The starting design is a 63-residue minibinder directed at a thioredoxin peroxidase from Lactobacillaceae. Every structure and outcome described here comes from computational prediction, and none from a binding measurement.

Target sequence: MEGMIAVRITRHEQPTTTNGEPTEIESSFPEFELKGTQGETVKNSDISGKYTLISVVPDINTRVCSLSTKKFNEDVDSFPNINFLTISTNTIEQQQDWCAAEGVTKMKLLSDAEGSLGKSIGIFVEDGRVDARSIWILNPDGEVAYRELIIEQSNEPNYQAALDFLNKNK

Starting binder sequence: RTLKETAETKDGSYVSYYIAETVKGPESAYFEFRDKNGNIFAEIEFFLEDAEKDAEEAFKPLQ

In silico complex, binder last:
Amino acid sequence: MEGMIAVRITRHEQPTTTNGEPTEIESSFPEFELKGTQGETVKNSDISGKYTLISVVPDINTRVCSLSTKKFNEDVDSFPNINFLTISTNTIEQQQDWCAAEGVTKMKLLSDAEGSLGKSIGIFVEDGRVDARSIWILNPDGEVAYRELIIEQSNEPNYQAALDFLNKNK
Amino acid sequence: RTLKETAETKDGSYVSYYIAETVKGPESAYFEFRDKNGNIFAEIEFFLEDAEKDAEEAFKPLQ
């Protein structure tokens, strides 16, 4: 595991690493094609032309993932020209069940159950087969303009830092 | 990356920010967050037209 340019993270006191080097600031976000909870397919061309916030969470059913998704869900209407996405390593069925149980309707949830997105952006954790918690903001050209890597995975993202960045670019 | 400042945050952790120039011209900012034991628990990186100014503005309220 050591010897790669992977981010070393911890999950509840257990160190682990990502599958590779996370996508760098300024670089283009890799190509993706993921399913949403209503059966739609979302890919890079569907979000280009607007800033996009992507909240990556390992498992939507855990406390921190659930809280962060709900937090951003509250903010969606304040940013009508920005795409808001949550991507998790959950199946579509798990995401649908979560949305129904929690009453979440504004955030668009995309399934990375196979880990393809996480591997492409270098945040997939093989030990546990989940995407590491992170926040990504893409500019309208699809370049990574903002990136937060949550090294201690039990921590919430810095919501205000992400929202402040969006406010400068809404 | 060039270190600009390190400070203790309101909740007792530590934040350092760094500025780097990019090939495309705009500067980038890198923030590193450490707990009281020195372990990194989060990193934030971004670029804007004037990243050094934006980083300084983002850093002030963390203290």

The binder's fourth strand pairs with a target strand: binder Phe41, Glu43, Glu45 and Phe47 form backbone hydrogen bonds along the target segment from Ala145 to Glu152. Binder Ile44 and Phe46 lie against target Tyr146, and binder Phe46 and Leu48 against target Phe165. At the margins, binder Thr22 hydrogen-bonds to target Glu26, while Asp54 and Glu57 of the binder helix form salt bridges with target Lys168. Each step is compared with the parent, the best design up to that point.

## Step 1: Ile44Trp/Leu48Trp

The double substitution Ile44Trp/Leu48Trp gives a large predicted loss. Ile44 rests against target Tyr146, Glu148 and Asn158; Trp44 exchanges Asn158 for Ala161 and hydrogen-bonds to Tyr146. In the following loop, Trp48 reaches beyond target Phe165 to Lys168 and Asn169. The added contacts do not explain the loss, although either bulky ring may be hard to accommodate.

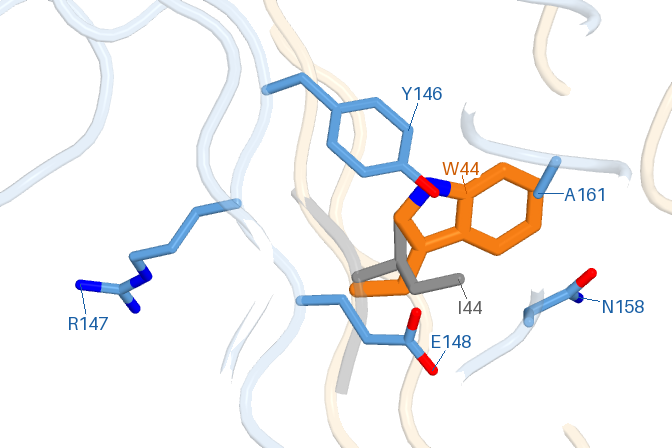
Ile44Trp beside target Tyr146, Glu148 and Ala161, with the old side chain gray, the new one orange and target residues blue. The close-ups each come from a single predicted structure, whose polar contacts are dashed; the description keeps to bonds found in a majority of the models.

## Step 2: Ile44Lys

With Ile44Lys, predicted affinity is far lower. The variant cannot be placed reliably on the target, so its contacts are unknown. Lysine probably brings a costly charge into the space where isoleucine's nonpolar side chain meets target Tyr146.

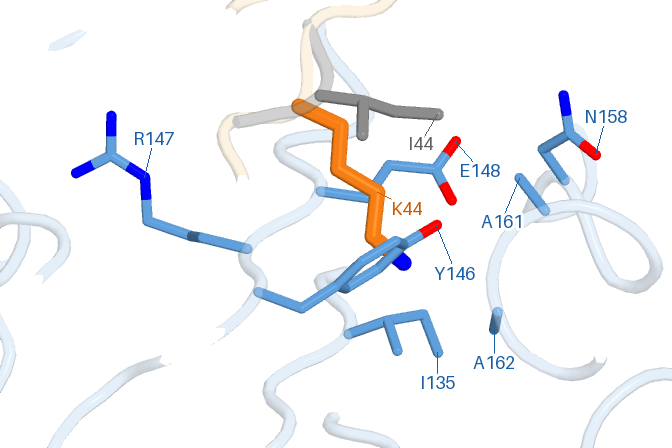
Ile44Lys, laid onto the parent's pose, near target Tyr146, Glu148 and Asn158.

## Step 3: Phe47Tyr

Phe47Tyr leaves predicted affinity about the same and is not carried forward. Tyrosine preserves the ring's contacts with target Ile25, Glu26 and Ala145 and adds a hydrogen bond to Asn139. Such a bond may earn little, because its partners must give up bonds to water.

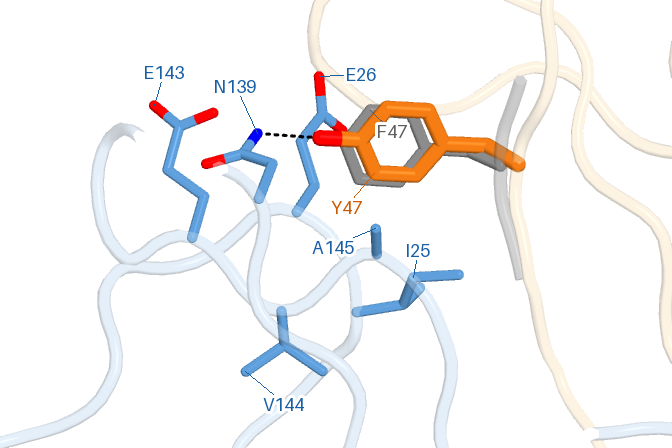
Phe47Tyr among target Ile25, Glu26, Asn139 and Ala145.

## Step 4: Phe47Asn

The Phe47Asn variant is a much poorer predicted binder, with no dependable binding geometry. Since tyrosine is tolerated here, the likely cause is that a small, polar amide cannot replace an aromatic ring against target Ile25 and Ala145.

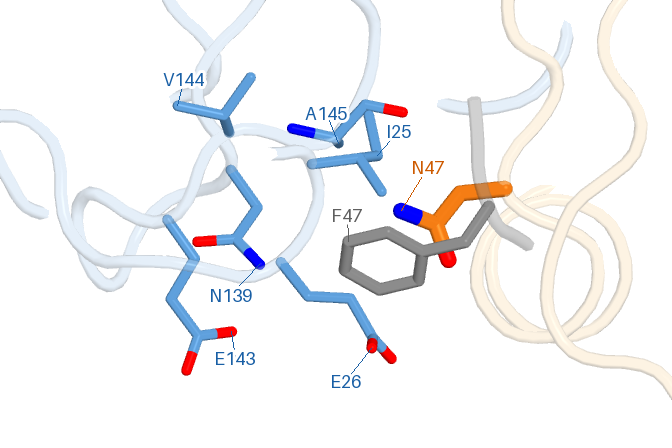
Phe47Asn, superimposed on the parent's pose, with target Ile25, Glu26 and Ala145.

## Step 5: Lys24Asp/Ile44Lys

Predicted affinity decreases sharply with Lys24Asp/Ile44Lys, and the binder's placement is uncertain. Aspartate reverses the charge of a loop residue that pairs with target Glu143 in the parent. Ile44Lys alone already causes a large loss, however, so the reversal cannot be judged.

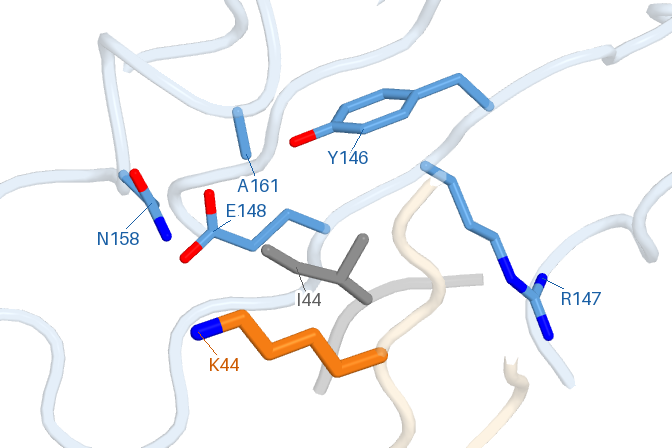
Ile44Lys with target Tyr146, Glu148 and Asn158.

## Step 6: Ile44Tyr/Phe47Thr

Combining substitutions as Ile44Tyr/Phe47Thr produces a large predicted loss, and no trustworthy complex emerges. Threonine removes the ring that covers target Ile25 and Ala145, while tyrosine adds bulk beside target Tyr146. Step 4 makes the missing ring a plausible cause, but both may contribute.

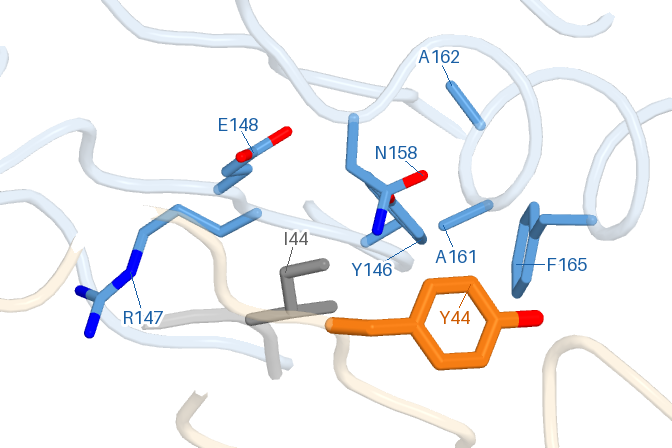
Ile44Tyr, laid onto the parent's pose, near target Tyr146, Glu148 and Ala161.

## Step 7: Lys24Ser

Lys24Ser is essentially neutral in the prediction. The salt bridge to target Glu143 disappears, and serine only grazes target Glu26. This loop charge therefore seems to contribute little, as is common for salt bridges open to water.

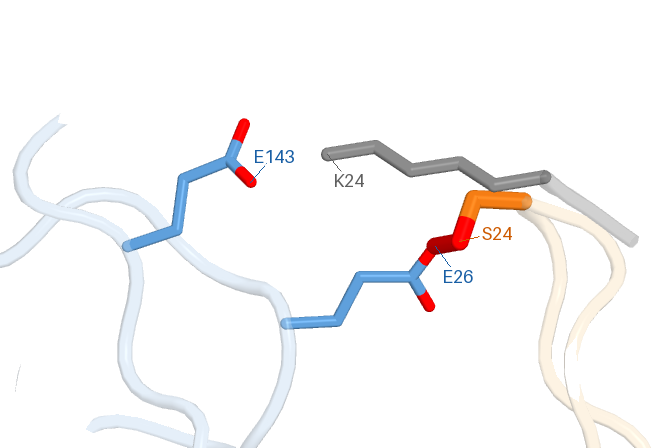
Lys24Ser with target Glu26 and Glu143.

## Step 8: Leu48Ile/Glu57Asp

The modelled interface deteriorates severely with Leu48Ile/Glu57Asp. In the parent, Leu48 touches target Phe165 and Glu57 pairs with target Lys168; the variant's contacts cannot be assigned with confidence. Isoleucine branches nearer the backbone and aspartate has a shorter reach, so either conservative change might disturb the fit against the target helix.

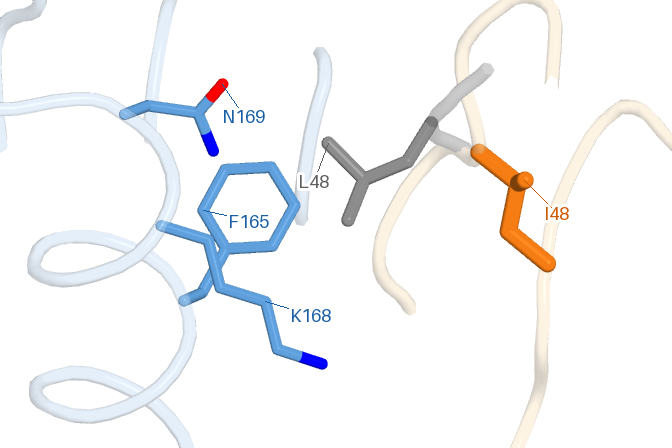
Leu48Ile, overlaid on the parent's pose, beside target Phe165, Lys168 and Asn169.

## Step 9: Ala42Met/Glu43His

Ala42Met/Glu43His, in the pairing strand, makes a poorer predicted binder. Methionine settles against target Glu148 and Pro157, where alanine hardly reaches the target. Histidine retains glutamate's backbone bond to target Leu149 and its contact with Ile151. Nothing in these contacts accounts for the loss, and the starting design remains the parent.

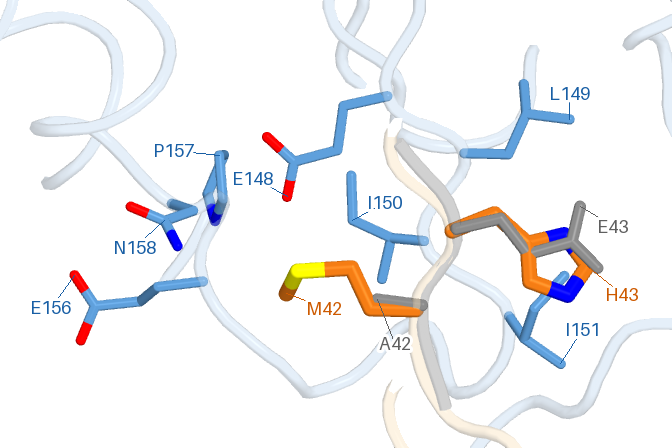
Ala42Met/Glu43His with target Glu148, Leu149, Ile151 and Pro157.

## Step 10: Pro26Arg/Leu62Phe

The double substitution Pro26Arg/Leu62Phe gives a large predicted gain and becomes the parent. In the binder's third strand, Pro26 scarcely meets target Glu26, whereas Arg26 forms a salt bridge with it. In the helix, Leu62 has no consistent target contact, and Phe62 just brushes target Asn158. Binder Thr22 and Val23 also engage target Ile25, the latter through a backbone hydrogen bond, while binder Phe47 loses its contact with Ile25.

The new charge pair is an attractive explanation, and removing proline may also favor a regular strand. Neither substitution is tested alone, so the gain belongs to the pair.

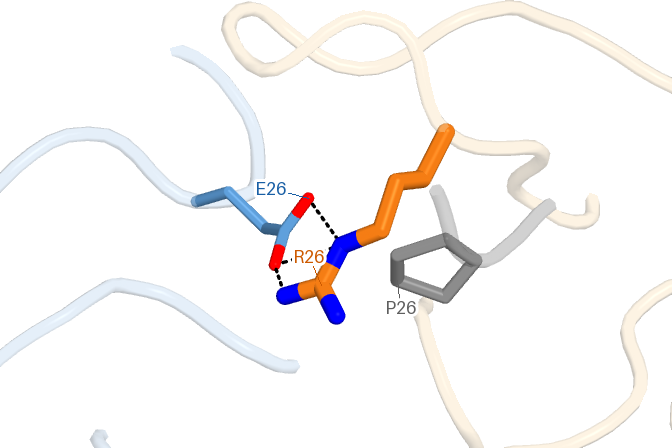
Pro26Arg beside target Glu26, with the old binder laid onto the new pose.

## Step 11: Ser28Leu

Predicted affinity is lower with Ser28Leu. This third-strand serine only skims target Ile25, and leucine makes fuller contact. Binder Thr22 and Val23 lose their hold on Ile25, although Phe47 regains it and Arg26 pairs with target Glu143. Leucine may compete with its neighbors for the same surface, but these mixed changes offer no clear cause.

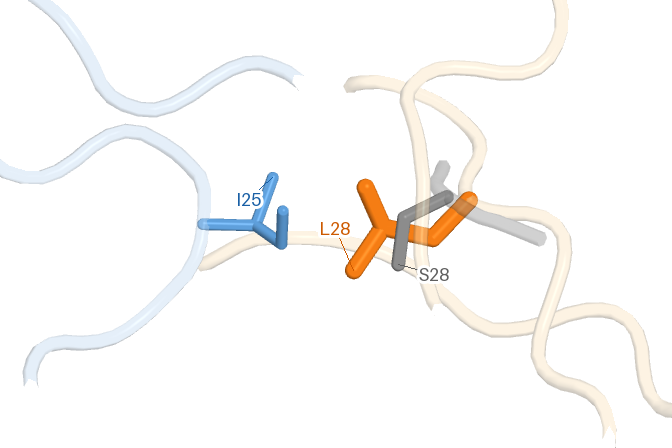
Ser28Leu next to target Ile25.

## Step 12: Leu48Ser

Predicted affinity increases with Leu48Ser, which joins Arg26 and Phe62 in the parent. Leucine lies against target Phe165, whereas serine makes only glancing contact with Phe165 and Asn169. Elsewhere, binder Val23 and Lys24 gain backbone hydrogen bonds to target Glu26 and Arg26 settles against it, while Thr22 and Val23 release target Ile25. A small, polar loop residue may let the binder seat more comfortably, though the local contacts alone do not explain the gain.

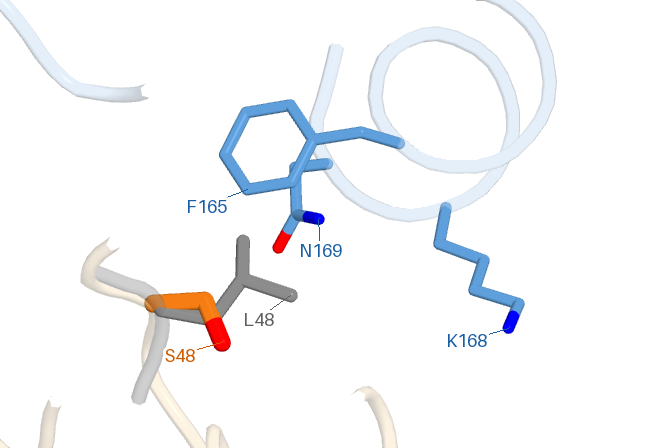
Leu48Ser with target Phe165, Lys168 and Asn169.

## Step 13: Phe41Met/Ile44Tyr

Phe41Met/Ile44Tyr brings a predicted loss. Met41 keeps the backbone bonds, but its side chain meets target Glu152 instead of Asn155. Tyr44 retains target Tyr146 and Glu148 and adds Ala161. Farther away, the binder loop's backbone bonds to target Glu26 and the bridge from Arg26 to target Glu143 vanish, and binder Arg1 approaches the like-charged target Arg147. Either substitution may shift the binder enough to cost these distant interactions.

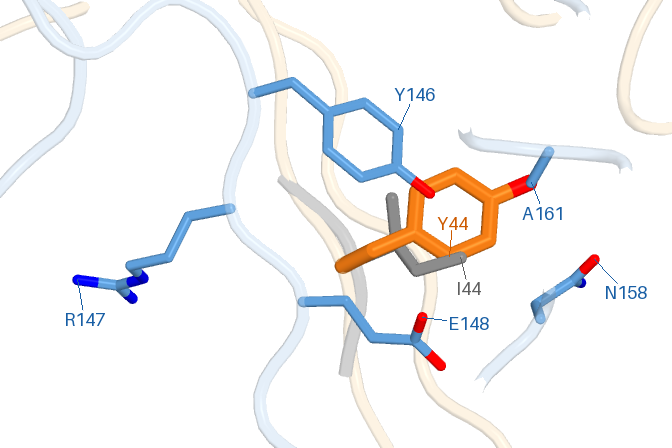
Ile44Tyr with target Tyr146, Glu148 and Ala161.

## Step 14: Glu45Tyr

Glu45Tyr makes no appreciable difference to predicted affinity. Tyrosine keeps the contact with target Ile25 and the backbone bond to Arg147, and lies against Arg147 in place of the salt bridge. Binder Glu43 now pairs with that arginine, which may compensate.

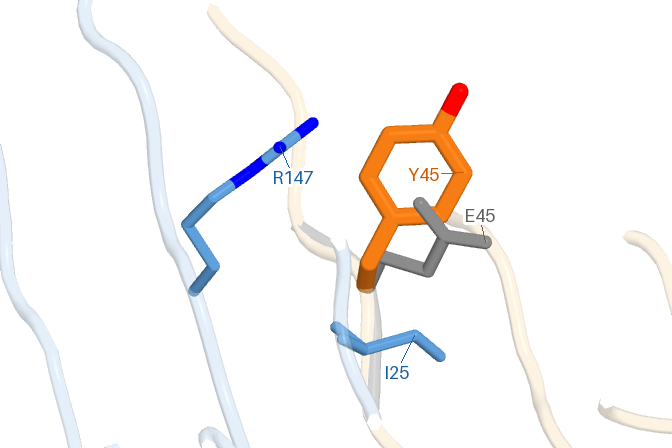
Glu45Tyr with target Ile25 and Arg147.

## Step 15: Glu45Asp

The Glu45Asp variant is about as good a predicted binder as the parent. Although shorter, aspartate still touches target Ile25 and keeps both the backbone bond and the salt bridge to Arg147.

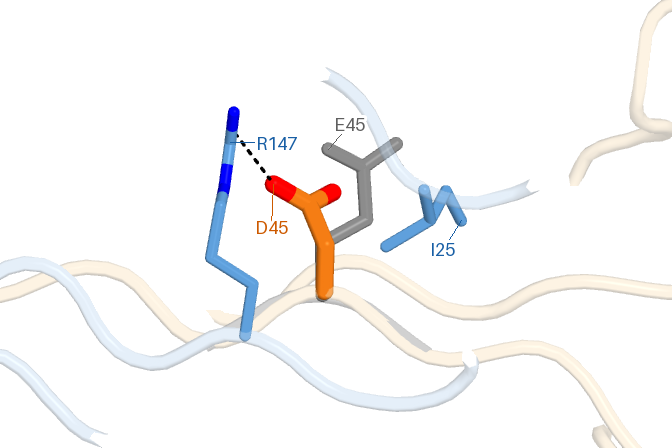
Glu45Asp beside target Ile25 and Arg147.

## Step 16: Glu45Ile

With Glu45Ile, predicted affinity holds roughly steady. Isoleucine gives up the salt bridge but lays nonpolar surface against target Ile25 and Arg147. The backbone bond persists, and binder Glu43 again takes over the charge pairing.

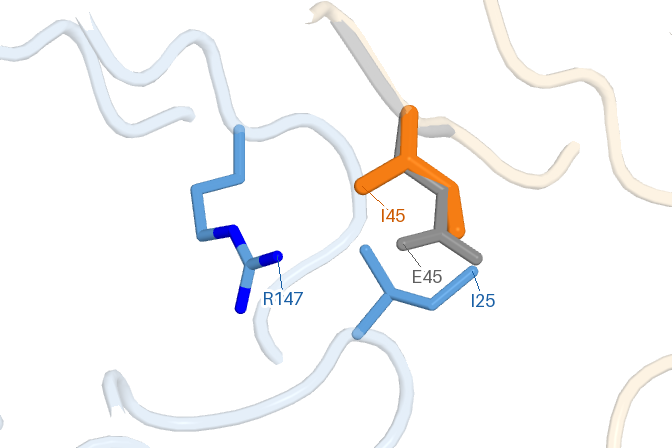
Glu45Ile near target Ile25 and Arg147.

## Step 17: Glu45Lys

The charge reversal Glu45Lys leaves predicted affinity essentially unchanged. Lysine sits close to the positive target Arg147, but forms a salt bridge with target Glu24 while binder Glu43 pairs with the arginine. All the variants at position 45 keep the backbone bond and the contact with target Ile25, which suggests that these matter more than charge. None is carried forward.

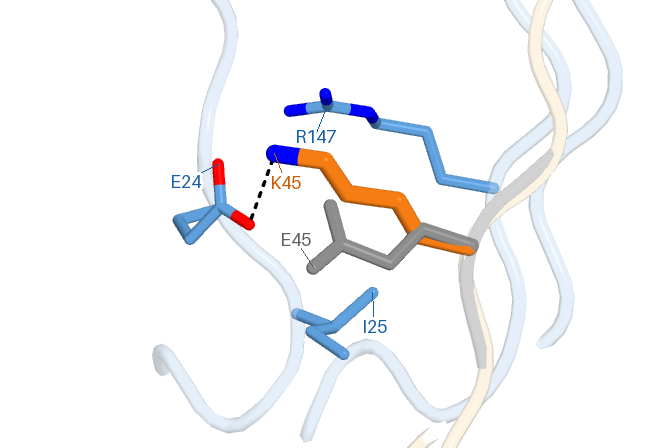
Glu45Lys among target Glu24, Ile25 and Arg147.

## Step 18: Phe62Tyr

Phe62Tyr yields neither a clear predicted gain nor a loss, and the parent stands. A faint contact with target Asn158 becomes a hydrogen bond. Meanwhile, the binder's Thr22 to Lys24 segment trades backbone bonds to target Glu26 for packing along target Glu24 to Glu26, and Arg26 loses target Glu143. These changes may offset one another.

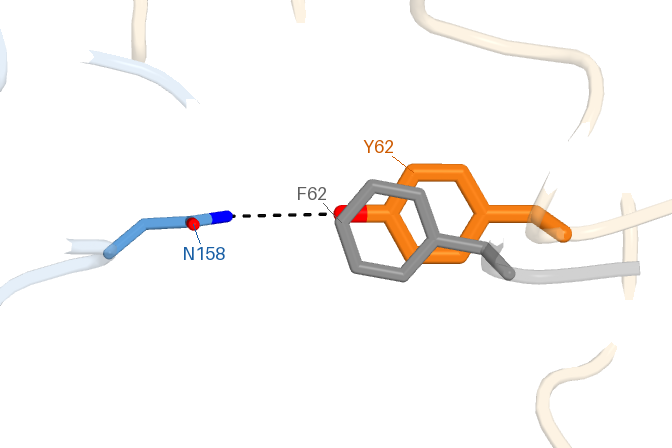
Phe62Tyr beside target Asn158.

## The final design and what the target favors

The best design is the variant from step 12. It carries Pro26Arg/Leu48Ser/Leu62Phe, has a confidently modelled interface, and is a far better predicted binder than the start.

Final binder sequence: RTLKETAETKDGSYVSYYIAETVKGRESAYFEFRDKNGNIFAEIEFFSEDAEKDAEEAFKPFQ

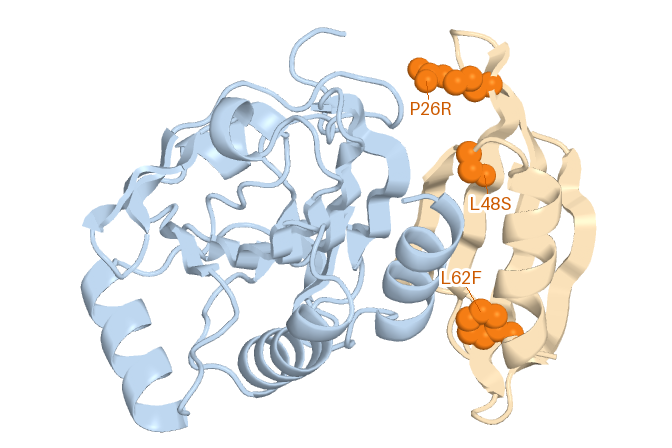
The final complex, with the target pale blue, the binder pale orange and the side chains of Pro26Arg/Leu48Ser/Leu62Phe as orange spheres.

The predictions favor a binder whose strand, from position 41 to 47, pairs with the target backbone between Ala145 and Glu152 and carries well-fitted nonpolar side chains. Binder position 44 suits a compact hydrophobic residue such as isoleucine against target Tyr146. Position 47 suits phenylalanine or tyrosine against target Ile25 and Ala145. Binder Phe46, which is never varied, spans target Tyr146 and Phe165.

Around this core, the predictions favor arginine at binder position 26, facing target Glu26 and Glu143, together with an aromatic residue at 62. They also prefer serine to leucine at 48, and the best design retains Glu57 opposite target Lys168. Binder position 45 accepts acidic, basic, aliphatic and aromatic side chains, and the salt bridge from Lys24 appears dispensable, at least in the starting design.

The clearest things to avoid in the binder are lysine at 44, asparagine at 47 and leucine at 28. Large rings at 44, threonine at 47, and the pairs Leu48Ile/Glu57Asp and Ala42Met/Glu43His also accompany predicted losses, although that evidence comes only from combined substitutions.